# Shaping an antibody Fv against XoxI

The target is XoxI, from Streptomyces: MATTTASLDLPQDPDRVWQLIGGFGSLPDWLPYIPESELSEGGRVRRLTNQDGSVIIERLQAFDHDARSYSYAIEQAPFPVTGYLSTLRVHAVPGSPHASRVEWSGTFTPAGVGDAEAEDLFHGIYTDGLAALEKTMGA

The starting antibody Fv is: VH: QVQLQESGAGLVKPSETLSLTCGVAGGSLHFATFSWIRQPPGKGLEWIGEILGSRLRKYNPSLKSRVTISVDTSKSQFSLKLSSVTAADTAVYYCARSGSVNIDDKWFEYWGQGTLVTVSS VL: DIQMTQSPSILSASVGDRVTITCRASQSISNYLAWYQQKPGKAPTLVIYDASTLQSGVPSRFSGTESGTEFTLTISSLQPDDFATYYCQQYYDTPWTFGQGTKLEIK

Predicted structure:
């Protein structure tokens, strides 16, 4: 069982950030390299399609609007892990009512690679995604 | 439609570093495995190494001490450096993308046109 | 490393012939075997993956079979466009390795 977390501080209110990223189908709104996300199964599955037709399928595992978080698992993706569970969460920053901390974390079992290699892969995915979020929000 | 295009110097002196770049159009470096593969003139194919998700690298053990694969996601490019080259490194160099549905899909679906690199004094 | 040995090295045939090209792995590789076609001055193109599954757009005269560690590419009725060099490639374990190639020539 391996785990990694990335975070980003933003100068926007938590609710403002959550409004953009809190929808399970909203990745195209803030991740330019994921141009399509199609929901199915009542909104519990997202099918992410990039321009070349490659596909990642993910399933919503938990959603908590009040905590501004959701968790999801991979059903189909070209990554060397099993048991993948990821959480996206928006935190308020103590003492800074107009600031947020966005946290993107994952737990997974590496398959055919070491723990550090799998952690670096997903840490990179999360940091690249958070950098795109920062650019989208104009921070 | 994924398109791959190799670029770089076609002539490299012995003991120097071979450096190539592959531009990726119509696809994303985040979701797939990209490889460098070479073919000496009149000979077969040799896998050099790969990069998955712009971060996870694997190299052919026969070349590992001399190979670096790197990525610039903002330019949609990945690169090969091969140090300390000799005449044996003269080959057509291809960039390629493997299948993107499952991690085990390590057959090469898309190939660049290839670029010849000659190692000569 | 898993070695892939192709035979024959050169195969001469006429249009309309049924031809077979063989690739042997140095160990069990399950069905993790692909076949490529390469024409002079061009990049390889994928013909078959998972030992027997045709890539989209490949004519049905191409087929692949496996028996143990031996893999066969068959062209049931050879066409002029099929004269090329063919390579097998295993993707069971790194490094990914290719056979030495079989050149299919017009008789």

The site spans target loops (Y33, I34, D52, A77 to P80), strands (N50, S54, I56, Q76) and a helical surface from E117 to D128. The heavy chain makes the starting contacts: CDR-H1 lies against target Y33 and I34, CDR-H2 against P80 and the helical surface, and CDR-H3 against D52 and the P78 loop.

Residues are numbered sequentially along each chain. Each mutant is built from and compared with the best design so far, called the reference. All structures and changes in binding here are computed, not measured.

## Small and polar residues across the heavy-chain loops

Heavy-chain G53R reduces predicted target engagement relative to the reference. The glycine, in CDR-H2, only grazes target L121. A long, charged arginine may be hard to fit there, but the mutant has no reliable pose to confirm this. Glycine stays.

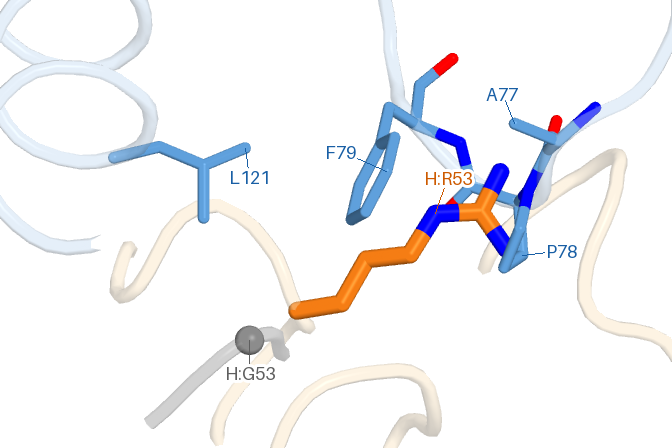
Heavy-chain G53R laid onto the reference pose, with the old residue in gray, the new in orange, and target A77, P78, F79 and L121 in blue. Each close-up shows one of several predicted models, with close polar atoms joined by dashes; a bond that most other predictions lack is treated as absent in the text.

For heavy-chain H30Y with S100N, computed binding is essentially unaltered. Heavy-chain H30 rests against target Y33 and D128, while S100 brushes target S54 and P78. The mutant cannot be placed with confidence, so what the larger tyrosine and asparagine touch is unknown. Neither is kept.

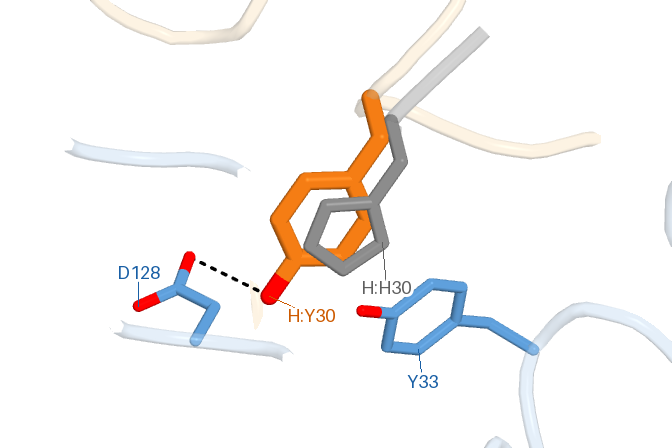
Heavy-chain H30Y with target Y33 and D128.

Heavy-chain G26H with S100I probably binds about as well as the reference, according to the prediction. Histidine loses the glycine's backbone hydrogen bond with target D52, while isoleucine settles against target S54. Elsewhere, heavy-chain R97 gains a hydrogen bond to the target D52 backbone, and heavy-chain R55 leaves target D120. Gains and losses may cancel, and the reference stands.

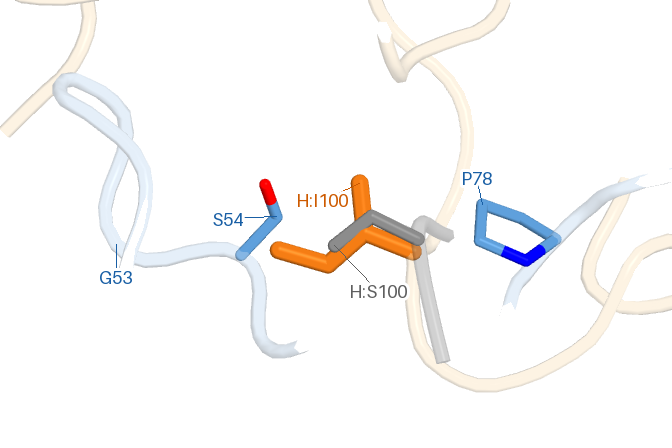
Heavy-chain S100I with target G53, S54 and P78.

## CDR-H3, from target D52 to the P78 loop

Consider heavy-chain V101Q with N102T: predicted affinity is raised. Valine lies against target Q76, whereas the longer, polar glutamine skims Q76, A77 and P78. Threonine keeps the asparagine's light contact with target A77 and P78. These contacts do not explain the gain, and neither substitution can be credited alone. Both enter the reference.

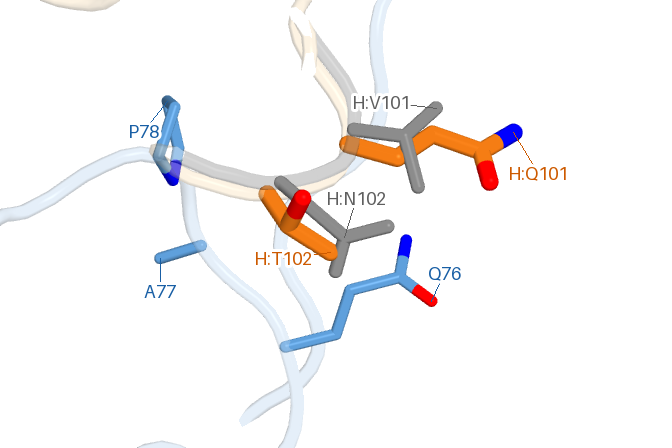
Heavy-chain V101Q and N102T with target Q76, A77 and P78.

Heavy-chain S100N with E109A appears detrimental to modelled binding. Asparagine turns the serine's glancing contacts into a hydrogen bond with target S54 and packing against S54 and P78. Heavy-chain position 109 has no lasting target contact in either form. Losing the glutamate might disturb the loop indirectly, but the two effects cannot be separated, and both substitutions are dropped.

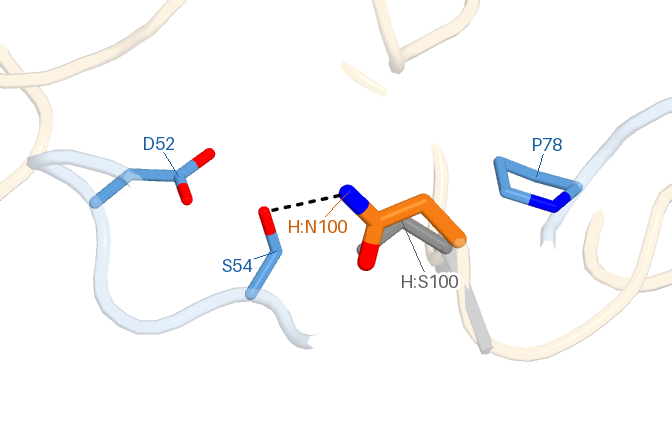
Heavy-chain S100N with target D52, S54 and P78.

With heavy-chain R97H, predicted target engagement is comparable to the reference. The salt bridge to target D52 becomes a hydrogen bond and close packing, and heavy-chain Q101 gains a hydrogen bond to the target V55 backbone. These may compensate for the lost charge pair. Arginine is retained.

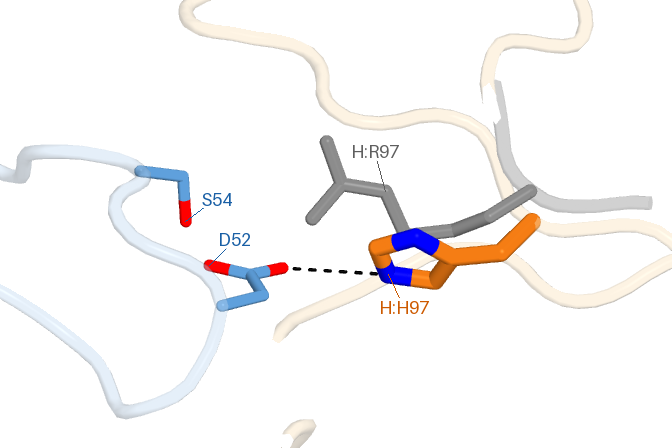
Heavy-chain R97H with target D52 and S54.

For heavy-chain I103P, computed binding is tighter. Proline sits against target P78, F79 and P80, as isoleucine does, and heavy-chain L52 now also meets target F79. The ring may fit this nonpolar patch better than the branched isoleucine. This mutant becomes the reference.

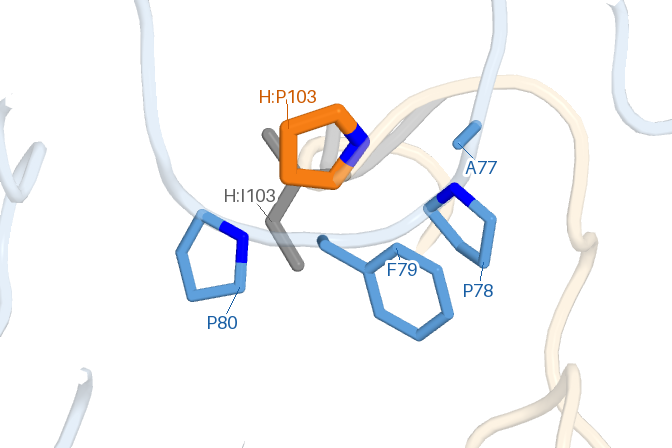
Heavy-chain I103P with target A77, P78, F79 and P80.

## CDR-H1 and the surface around target Y33

Heavy-chain G27L is expected to bind about the same as the reference. Glycine skims target N50, Q51 and D52, while leucine leans on Q51. Heavy-chain S28 gains contact with target Y33, heavy-chain H30 shifts from target Y33 to I125, and heavy-chain R55 hydrogen-bonds to the target D120 backbone. The rearrangement brings no clear advantage, so glycine stays.

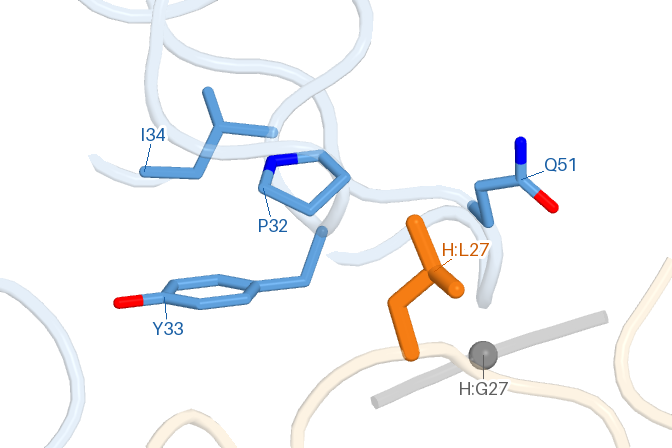
Heavy-chain G27L, with the reference laid onto the new pose, beside target P32, Y33, I34 and Q51.

Consider heavy-chain F31E: predicted affinity is sharply lowered. Phenylalanine nestles against target Y33, I34 and I56. With glutamate, the antibody adopts a different pose in which this residue merely grazes target H65. A carboxylate is costly to remove from water and presumably suits that hydrophobic patch poorly. The mutant is set aside.

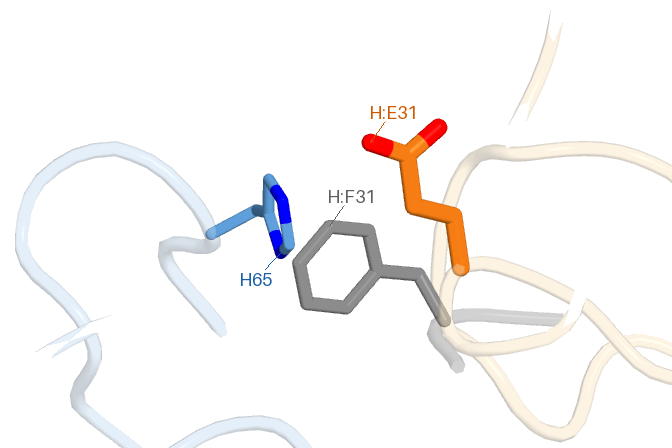
Heavy-chain F31E, with the reference laid onto the new pose, beside target H65.

Heavy-chain F31V appears harmful to predicted binding, though less so than glutamate. Valine touches target I56 and F79 but gives up Y33 and I34. Together, the two mutants suggest that this position needs size as well as nonpolar character. Phenylalanine remains.

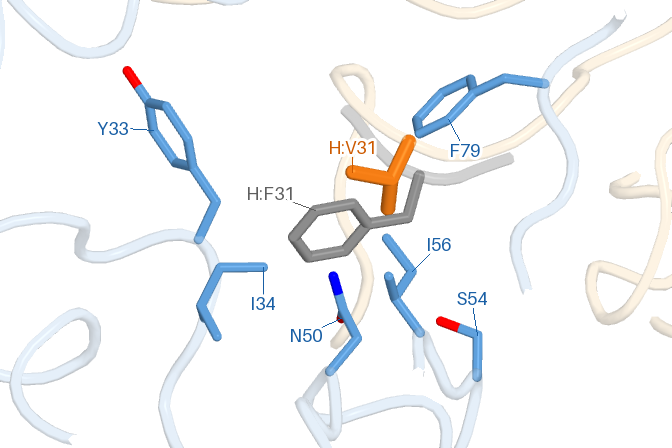
Heavy-chain F31V with target Y33, I34, N50, S54, I56 and F79.

## CDR-H3 beside target P80 and S54

Heavy-chain P103M leaves modelled target engagement comparable to the reference. Methionine keeps target P80 and exchanges P78 and F79 for A111. A flexible nonpolar side chain can evidently stand in for the ring, so rigidity seems not to be required. Proline stays.

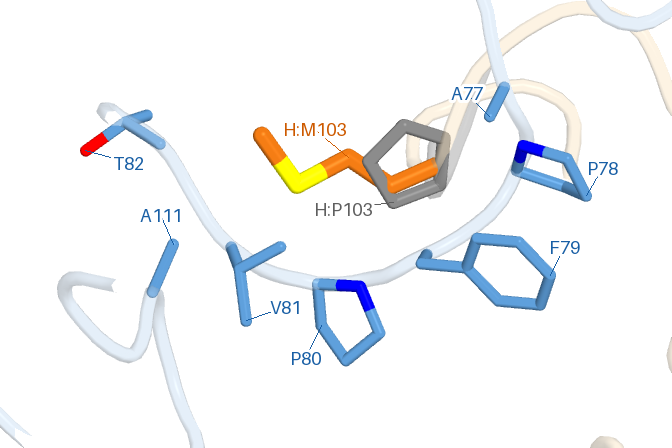
Heavy-chain P103M with target A77 through T82 and A111.

For heavy-chain S100T, computed binding is about unchanged. Serine brushes target S54, V55 and P78, while threonine, with its extra methyl group, rests more fully on S54. That contact seems to add little, and the substitution is not carried forward.

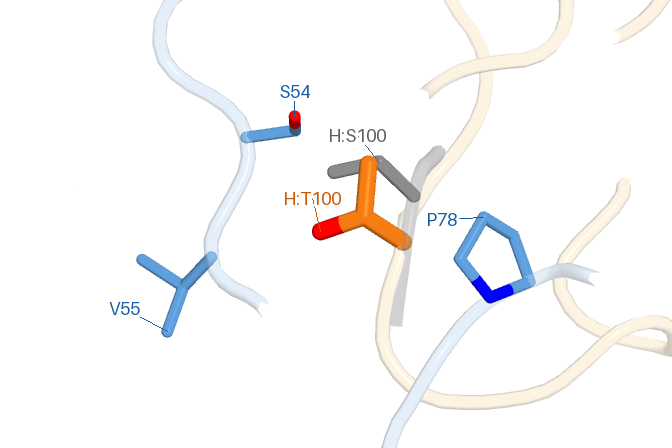
Heavy-chain S100T with target S54, V55 and P78.

## CDR-H2 and its neighboring loops

Consider heavy-chain S54L: predicted affinity is greatly raised. Both serine and leucine make only marginal contact with target D128, and heavy-chain R55 loses its packing against target L121. The contacts do not account for the gain, although the larger, nonpolar side chain might alter how CDR-H2 sits. The substitution joins the reference.

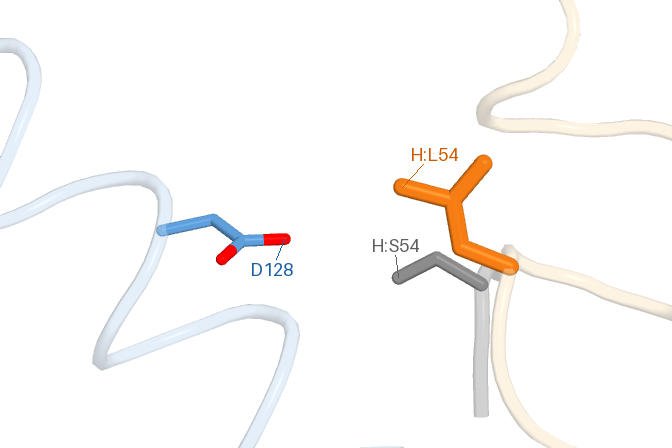
Heavy-chain S54L with target D128.

Heavy-chain S28R with P103Q appears strongly detrimental to computed binding. A bulky cation replaces a serine that skims target N50 and D52, and a polar amide replaces the proline lying on target P78, F79 and P80. No dependable pose emerges, and either substitution could be responsible. Both are discarded.

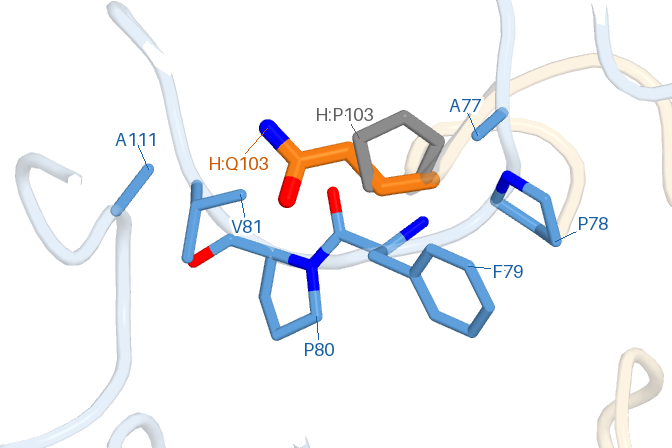
Heavy-chain P103Q with target A77 through V81 and A111.

Heavy-chain P103G greatly reduces predicted target engagement. The proline's packing against target P78, F79 and P80 gives way to faint contact with A77, P78 and F79. Since methionine is tolerated here, lost nonpolar surface is a likelier cause than loss of the ring itself, though glycine may also loosen the loop. Proline is retained.

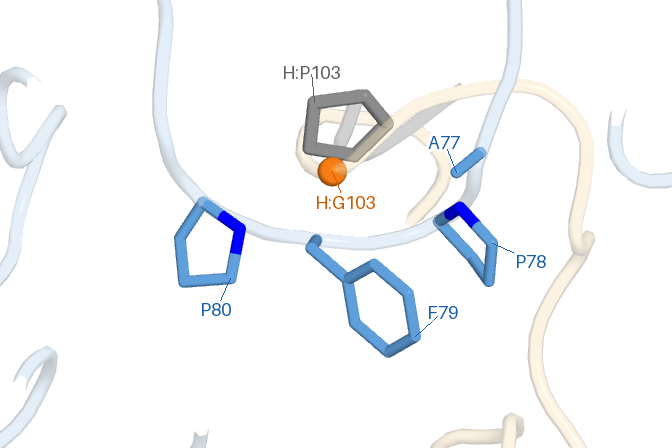
Heavy-chain P103G with target A77, P78, F79 and P80.

For heavy-chain R57K, computed binding is essentially unaltered. The positive charge is preserved, and neither side chain holds a stable contact with the target. The reference stands.

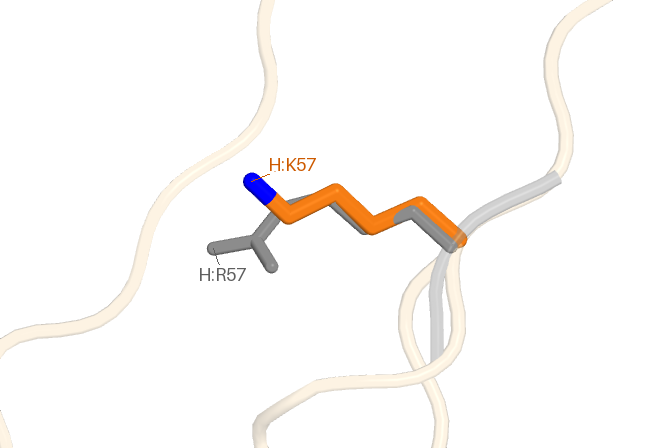
Heavy-chain R57K, with no target residue close enough to draw.

## The whole interface

The best design of the series carries heavy-chain S54L, V101Q, N102T and I103P, and is predicted to bind far better than the start.

Its sequence is: VH: QVQLQESGAGLVKPSETLSLTCGVAGGSLHFATFSWIRQPPGKGLEWIGEILGLRLRKYNPSLKSRVTISVDTSKSQFSLKLSSVTAADTAVYYCARSGSQTPDDKWFEYWGQGTLVTVSS VL: DIQMTQSPSILSASVGDRVTITCRASQSISNYLAWYQQKPGKAPTLVIYDASTLQSGVPSRFSGTESGTEFTLTISSLQPDDFATYYCQQYYDTPWTFGQGTKLEIK

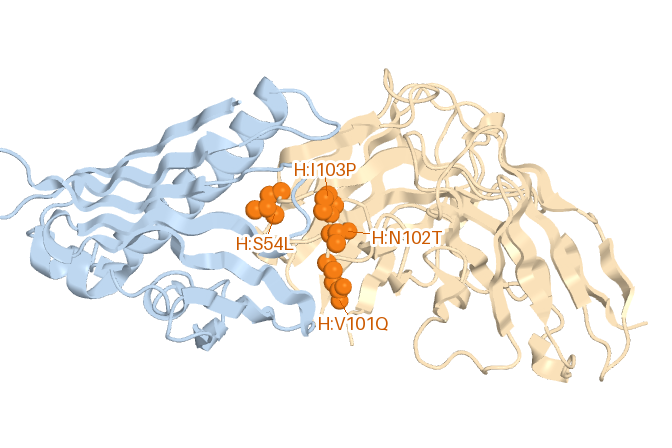
The final complex, with the target in pale blue, the antibody in pale orange, and side chains that differ from the start as orange spheres.

In this confidently modelled complex, the heavy chain carries the interface, largely through nonpolar packing. The predictions favor a large hydrophobic side chain at heavy-chain position 31, where phenylalanine covers target Y33, I34, I56 and F79. At heavy-chain position 103 they favor proline or methionine beside target P80. They also favor heavy-chain L54 and the Q101 and T102 pair, for reasons the contacts leave open.

Target D52 appears suited to a polar partner at heavy-chain position 97, either arginine for a salt bridge or histidine for a hydrogen bond, and heavy-chain V2 lies against it too. Heavy-chain H30 touches target Y33, heavy-chain L52 and L56 both meet target P80, and the latter extends to target V113, E117 and L121. Heavy-chain R55 forms a salt bridge with target D128. No mutant isolates heavy-chain V2, H30, L52, R55 or L56, so their importance is inferred from the pose.

The predictions argue against glutamate or a small side chain at heavy-chain position 31, glycine at 103 and arginine at 53, and against the heavy-chain pairs S28R with P103Q and S100N with E109A. Added contacts at heavy-chain positions 27 and 100 bring no predicted gain in these mutants. Above all, the predictions favor keeping the target's hydrophobic patches around I34 and P80 covered by nonpolar side chains.